Client: The target is a DUF4249 family protein from Ignavibacteria: MKKFLEILLITTMLLFFSLSCREEVIEPNIFVENVNDPVQLNERNSYTFLLNANSFSMDLTVFPFINSSRSRISVTLIDYQAGYAKLTIQDYDNRERYTYFAAEDISLYTDIIDGYIPESVIIRTEDFSGKIKIELRKSL

The starting nanobody is: QVQLVESGGGLVQPGGRLRLSCAASGFTSTPSIVQWYRQSPGTERELVAAIVSKGDETDYGDSVKGRFTISRDNAKTTVYLEMNSLKPEDTATYYCSASHRGKTYWGRGTQVTVSS

Co-folded model of the target and the binder:
């Protein structure tokens, strides 16, 4: 009886320790829950766009605060269902220097933008369904 | 082996027409996006047109909108670029590109020259 209770307590403690193991630390993942209501964070040297889309079409121009000729773009897309998101980056001469289409699940896409300062970022969606995060950050 | 093969380039007079073909093979499933890009010497590569596999939605560069049409055959193995009202500034090497499972593939290009 006493040993059975001790084994049960130890087993329960082990299960509790397993359950109390800190949840895998996930980098802050800001996916918006509100449907068709994009969120933008336009900060010094960092721009972030977040959208939870359901058959959503939009066209948005933003002027990031990135005063550097070298930056990194990152795209994550989960729960893709339909349509596309298009990212375009222009320089100060209004030349389209970068174009990227997202129309599939993307765990992480990254690329380096080098040789120009991103003056404007144009984000367009066409009948788009999915949860997308687009980041543009100064790169060292 | 994934392969994209462009064809249909050539020499044409201003106001003429050409049809480019991009034949895709070796993909395990339909690429999510197929695109046409072009590049002239001394310039950066420019988006011409794109077609998305889901719903066949299309997009065009501003310089070609209304003149060029991207389409796909019913078997979804060949993507076309119909080029009408060609101008000397359309002279470039045209590249087919496909995005599939997060990877981008490129063809070797086909030359289009618009000249009197």
């Amino acid at each position: 009886m006493k040993k059975f209770l001790e084994i049960l307590l130890i087993t329960t403690m082990l299960l509790f320790f397993s359950l109390s193991c800190r949840e895998e630390v996930i980098e802050p993942n800001i996916f918006v829950e509100n449907v068709n209501d994009p969120v933008q964070l336009n900060e010094r040297n960092s721009y972030t766009f977040l959208l939870n889309a359901n058959s959503f079409s939009m066209d948005l121009t933003v002027f990031p605060f990135i005063n550097s000729s070298r930056s990194r773009i990152s795209v994550t897309l989960i729960d893709y269902q339909a349509g596309y998101a298009k990212l375009t980056i222009q320089d100060y001469d209004n030349r389209e220097r970068y174009t990227y289409f997202a129309a599939e699940d993307i765990s992480l896409y990254t690329d380096i933008i080098d040789g120009y300062i991103p003056e404007s970022v144009i984000i367009r969606t066409e009948d788009f369904s999915g949860k997308i995060k687009i980041e543009l950050r100064k790169s060292l | 082996q994934v392969q994209l093969v462009e064809s249909g380039g050539g020499l044409v007079q201003p106001g003429g027409r050409l049809r480019l073909s991009c034949a895709a093979s070796g993909f395990t499933s339909t690429p999510s996006i197929v695109q046409w890009y072009r590049q002239s010497p001394g310039t950066e590569r420019e988006l011409v047109a794109a077609i998305v596999s889901k719903g066949d939605e299309t997009d065009y560069g501003d310089s070609v909108k209304g003149r060029f049409t991207i389409s796909r055959d019913n078997a979804k193995t060949t993507v076309y670029l119909e080029m009408n009202s060609l101008k000397p500034e359309d002279t470039a090497t045209y590249y087919c590109s496909a995005s599939h499972r997060g990877k981008t593939y490129w063809g070797r290009g086909t030359q289009v020259t618009v000249s009197s």

Consultant: Every structure and binding change here is computed rather than measured, reflecting how a structure prediction model rates each variant's interface.

Client: Numbering sequentially along each chain, what does I33V do in the nanobody?

Consultant: Its predicted effect is positive, and this design becomes the current lead. Both side chains rest against the target's F101 from CDR1. Valine is one carbon smaller and may fit more comfortably beside the ring, though the contacts alone don't explain the gain.

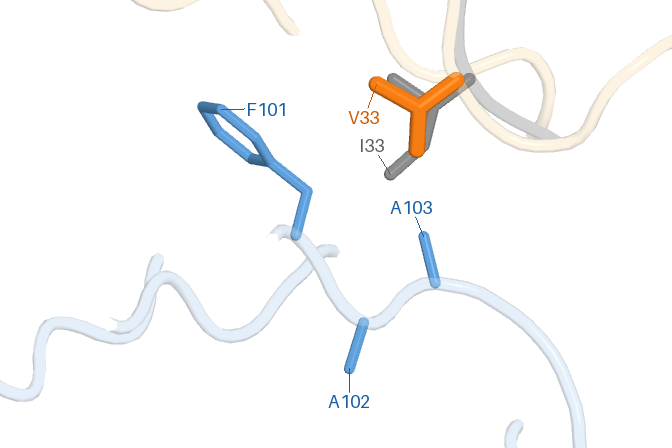
I33V beside target F101 and A103, with the old side chain gray, the new one orange and target residues blue. The close-ups each come from a single predicted structure, whose polar contacts are dashed; some don't hold up in repeat predictions, and the text doesn't count them.

Client: What about V52F/K54R/H100R?

Consultant: The predicted effect is strongly negative, so the current lead stays. There, V52 sits against target Y84 and A103, K54 meets target Y80 and Q81, and H100 grazes target E104. The variant cannot be placed reliably. Phenylalanine may crowd position 52, but no mutation can be blamed individually.

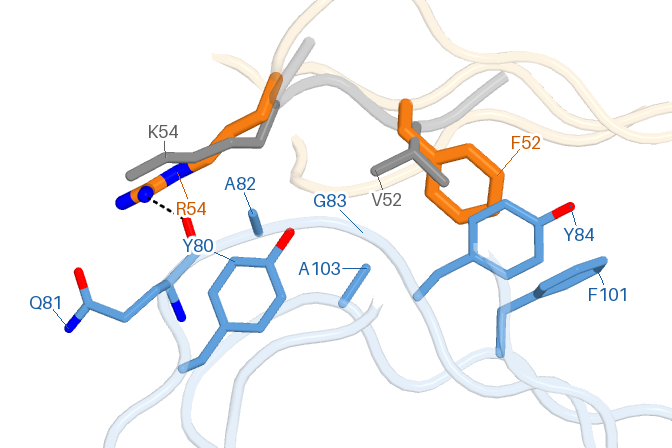
V52F and K54R with target Y80, Q81, Y84 and A103.

Client: How does A50G/D59K/G102N fare?

Consultant: It has a large negative predicted effect and is dropped, with no dependable binding arrangement. In the current lead, D59 forms salt bridges with target K86 and R124 and hydrogen-bonds to target Y84. Lysine would face two like charges, a plausible cause, although trimming A50 beside target F101 or replacing G102 could contribute.

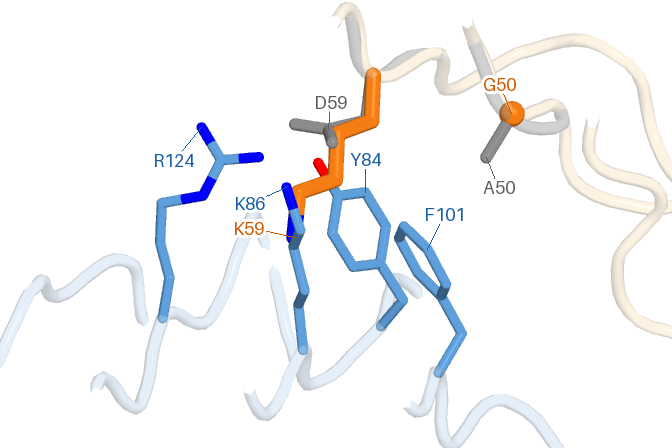
D59K and A50G, overlaid on the earlier design's pose, with target Y84, K86, F101 and R124.

Client: And G102Q alone?

Consultant: The predicted effect is neutral, so glycine stays. G102 in CDR3 only brushes target E104, whereas glutamine makes a backbone hydrogen bond to it, touches target I106 and hydrogen-bonds to target S107. Those gains may merely repay the cost of immobilizing a flexible polar side chain and stripping away its water.

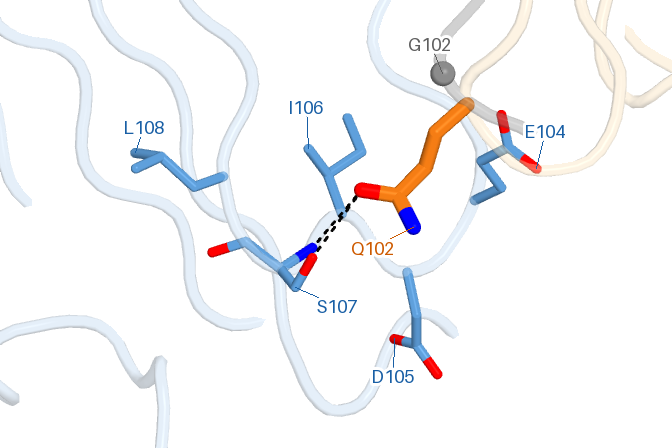
G102Q with target E104, I106 and S107.

Client: What happens with V52F/K54L/S99K?

Consultant: The effect is predicted to be strongly negative, and none is kept. No trustworthy complex emerges to explain why. Leucine cannot offer lysine's side-chain hydrogen bond to the backbone of target Q81, and S99K adds length and charge. Both designs containing V52F fare badly, which casts suspicion on it without isolating it.

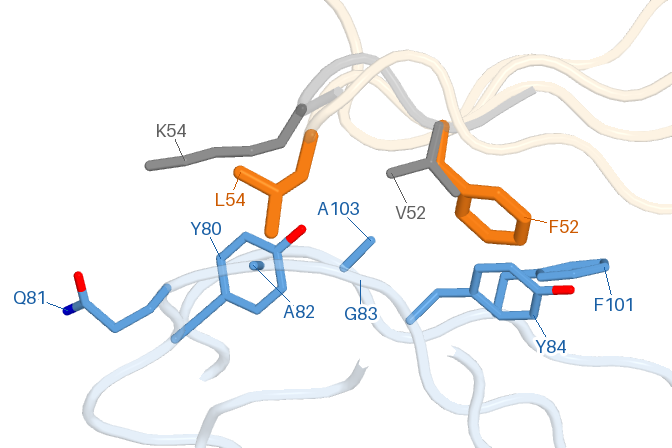
V52F and K54L, overlaid on the earlier design's pose, with target Y80, Q81, Y84 and A103.

Client: What does A50I do?

Consultant: This single mutation has a large negative predicted effect, so alanine remains. A50 in CDR2 lies against target F101, and with isoleucine the nanobody has no convincing placement. The likely reading is that there is room for a methyl group but not a branched side chain, however hydrophobic.

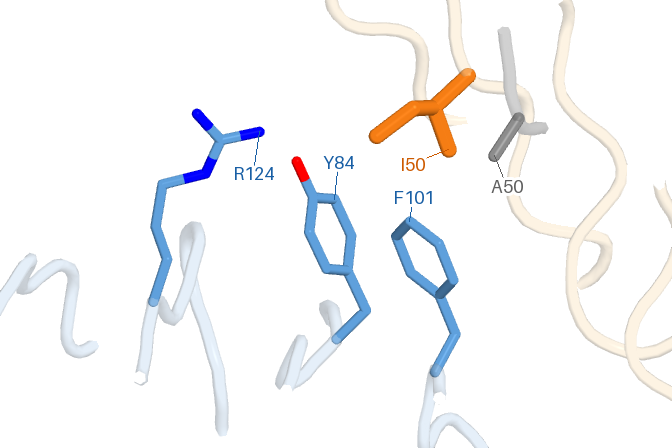
A50I with target Y84, F101 and R124.

Client: And A50F/V52Q?

Consultant: Strongly negative in the prediction, leaving the current lead unchanged. Its small nonpolar contacts with target F101, Y84 and A103 give way to an uncertain complex. Phenylalanine probably overfills position 50, as isoleucine seems to, while polar glutamine may suit position 52 poorly.

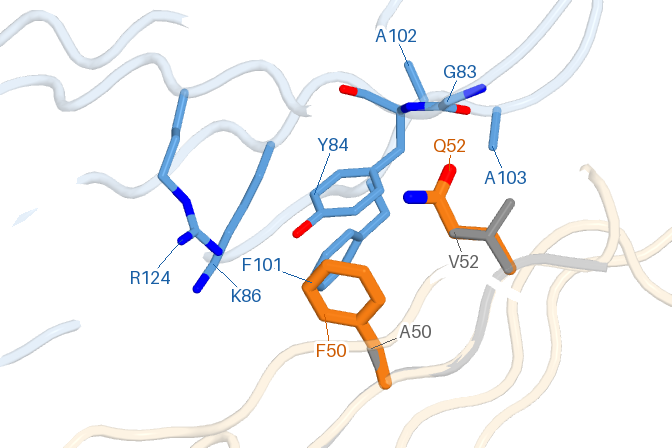
V52Q and A50F, overlaid on the earlier design's pose, with target Y84, F101 and A103.

Client: How about S99Q?

Consultant: The predicted effect is positive, and S99Q joins the current lead. Serine hardly reaches target E104, while glutamine lies against target Y100 and F101 and hydrogen-bonds to the F101 backbone. Its extra length apparently lets CDR3 grip a strand whose aromatic ring the nanobody already surrounds.

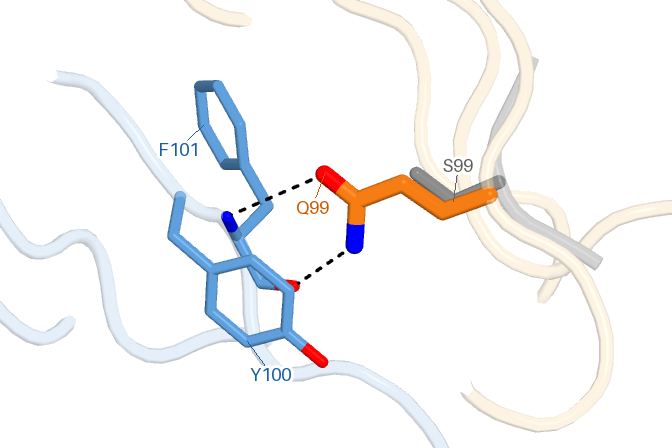
S99Q with target Y100 and F101.

Client: What comes of E57S/T104V?

Consultant: Together they have a positive predicted effect, and both carry forward. S57 keeps the contact with target Y84 while removing a negative charge near target D127. V104 lightly touches target Y109, where threonine has no steady partner, and the nanobody's K54 gains contact with target Q81. Reduced repulsion is plausible, but the credit cannot be divided.

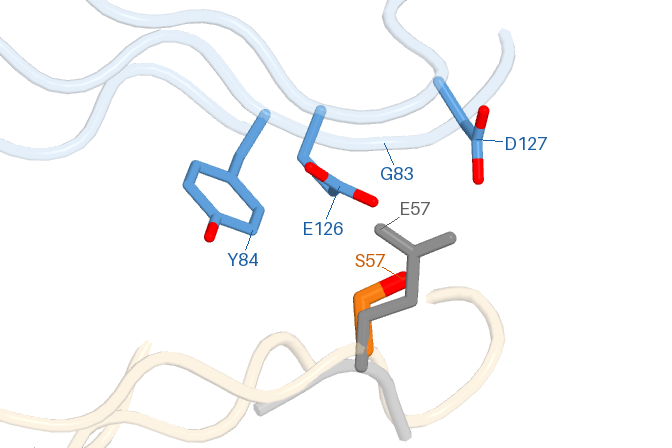
E57S with target Y84, E126 and D127.

Client: What does V33I do in this setting?

Consultant: Its predicted effect is negative, so valine stays. Either residue contacts target F101, yet valine is now preferred in two backgrounds. That suggests a close fit in which one extra carbon matters.

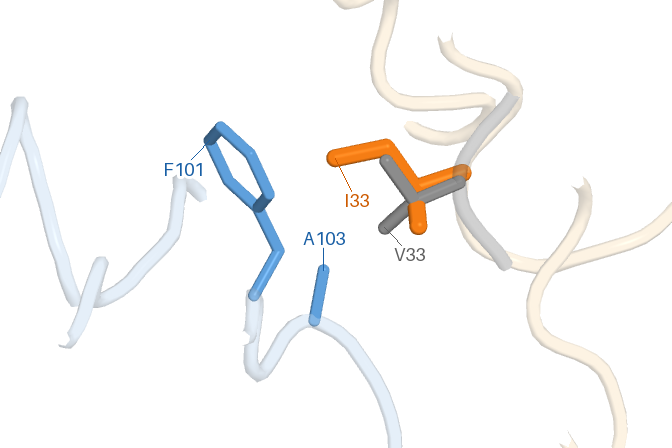
V33I with target F101 and A103.

Client: And S57R?

Consultant: The prediction is essentially unchanged, and serine is retained. Arginine keeps the contact with target Y84 and adds a salt bridge to target D127. Elsewhere, V104 gains target Y100 while K54 loses target Q81. A new salt bridge need not help, perhaps because water already satisfies both charges well.

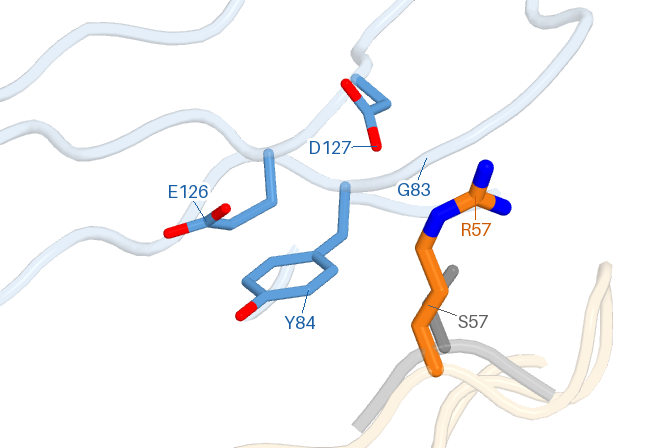
S57R with target Y84, E126 and D127.

Client: What about S57F?

Consultant: Its predicted effect is also neutral, and it is not adopted. The ring spreads across target G83, Y84 and D127, but the nanobody's D59 loses its hydrogen bond to Y84. With serine, arginine and phenylalanine performing alike, position 57 seems permissive, with negative charge the possible exception.

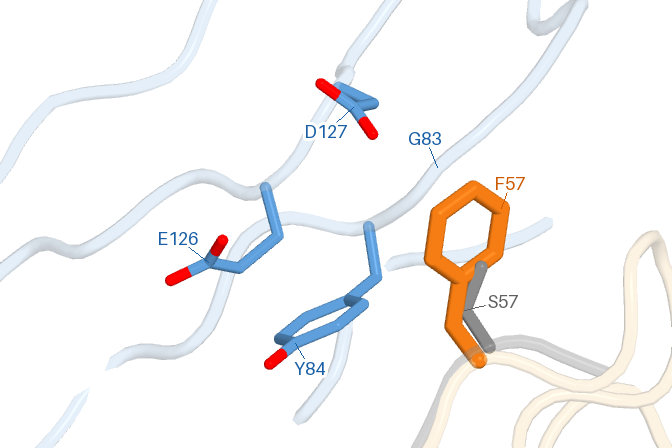
S57F with target G83, Y84 and D127.

Client: How does V52I compare?

Consultant: It makes no appreciable predicted difference, so the current lead keeps valine. Isoleucine touches the same target residues, Y84 and A103. Unlike position 33, this site appears to accept an extra carbon, though without benefit.

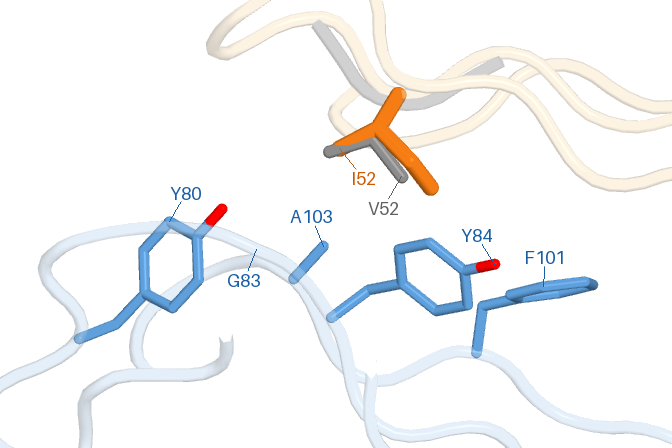
V52I with target Y84 and A103.

Client: What happens with Q99T/G102S?

Consultant: The pair is negative in predicted effect and is set aside. Threonine only skims target E104, giving up glutamine's packing and hydrogen bond along target Y100 and F101. S102 adds a backbone hydrogen bond to E104. Given the S99Q result, losing glutamine is the likelier cause, though this design doesn't separate them.

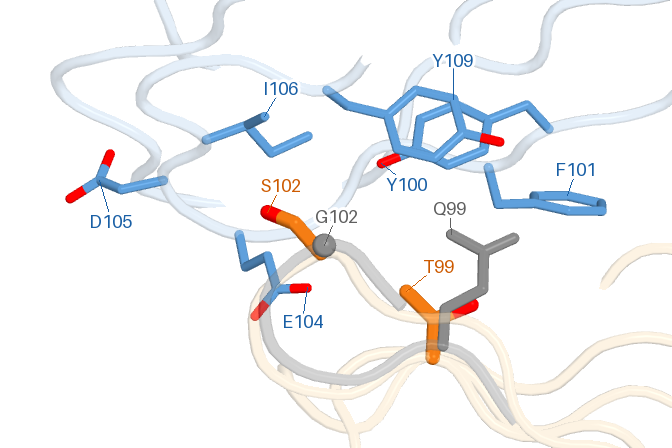
G102S and Q99T with target Y100, F101 and E104.

Client: And Q35V/R101G/G102L?

Consultant: The predicted effect is positive, and all three enter the current lead. V35 replaces a polar contact with target F101 by a nonpolar one. The nanobody's G101 keeps arginine's backbone hydrogen bond to target E104. L102 and V104 now both settle against target Y109, while K54 loses target Q81. Better hydrophobic packing may explain the gain, but no mutation is isolated.

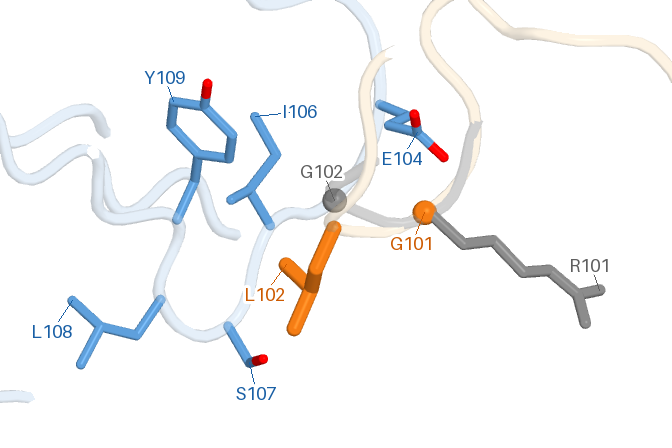
G102L and R101G with target E104, I106 and Y109.

Client: What does G101S do?

Consultant: It comes out neutral in the prediction, so glycine stays. The hydrogen bond to target E104 persists, and L102 picks up target I106. Arginine, glycine and serine all make that bond through their backbone, which probably explains why a small side-chain change matters little.

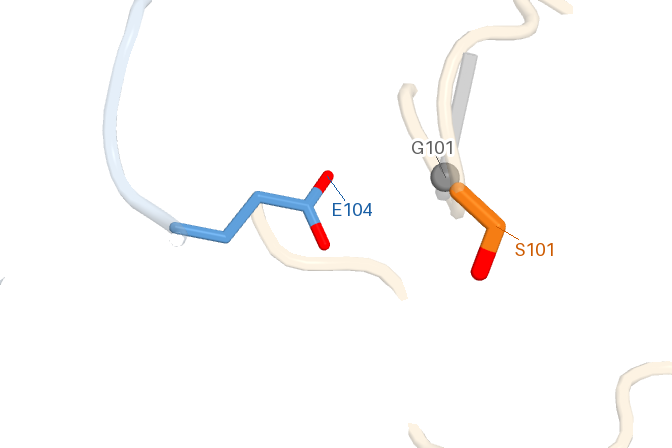
G101S with target E104.

Client: How about V104L?

Consultant: A negative effect is predicted, and valine is kept. Valine sits against target Y109, whereas leucine scarcely meets it, although K54 regains target Q81. Leucine branches farther from the backbone, so its bulk may miss the place where the ring can use it.

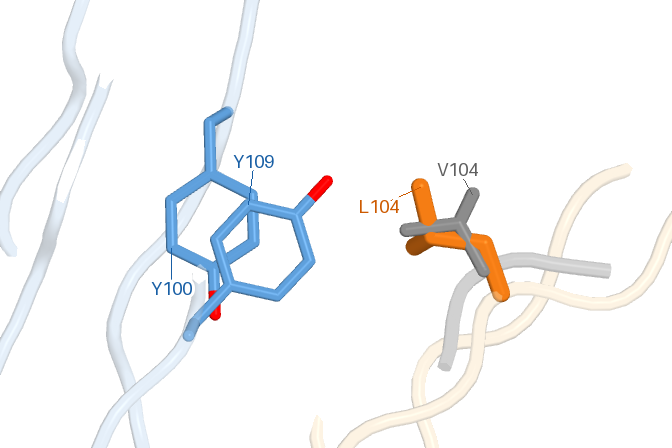
V104L with target Y100 and Y109.

Client: And A50S?

Consultant: The predicted effect is negative, so alanine stays. Serine still touches target F101, and the contacts show no clear cause. Its hydroxyl may be costly to bury against the ring, or slightly too large for the space.

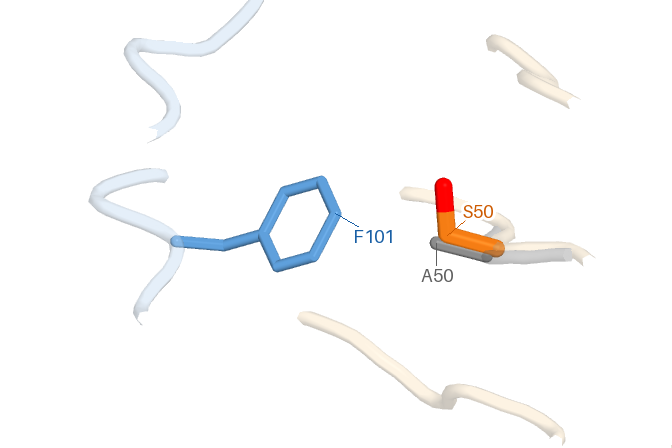
A50S with target F101.

Client: Which design ranks best overall?

Consultant: The current lead, carrying I33V/Q35V/E57S/S99Q/R101G/G102L/T104V. Its predicted binding is far better than the starting design's, and its interface is modelled with confidence. Its sequence is: QVQLVESGGGLVQPGGRLRLSCAASGFTSTPSVVVWYRQSPGTERELVAAIVSKGDSTDYGDSVKGRFTISRDNAKTTVYLEMNSLKPEDTATYYCSAQHGLKVYWGRGTQVTVSS

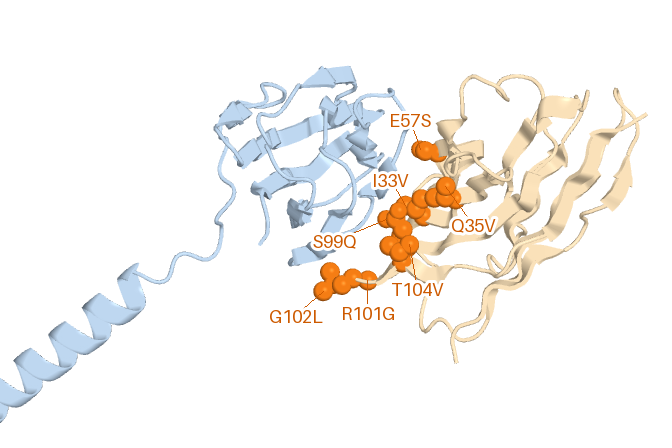
The whole final complex, with the target pale blue, the nanobody pale orange and side chains that differ from the start as orange spheres.

Client: What does this target want from a binder?

Consultant: The predictions favor compact nonpolar side chains around target F101, supplied by V33, V35 and A50 alongside framework L47. They also favor glutamine at 99, which reaches the backbone of that target strand. Aliphatic residues cover two target tyrosines: valine or isoleucine at 52 against Y84, and L102 and V104 against Y109.

Polar contacts complete the modelled interface, though none of the following is probed by removing it alone. The nanobody's acidic D59 pairs with target K86 and R124, and its E44 with target R97. Its S32 and the backbone of its residue 101 hydrogen-bond to target E104. Positions 57 and 101 allow some variety, and extra contacts from 57 bring no predicted gain.

The predictions argue against larger or polar residues at 50, isoleucine at 33, leucine at 104 and short side chains at 99. Less certainly, since the evidence comes from combined mutations, they disfavor an aromatic ring at 52, negative charge at 57 and positive charge at 59.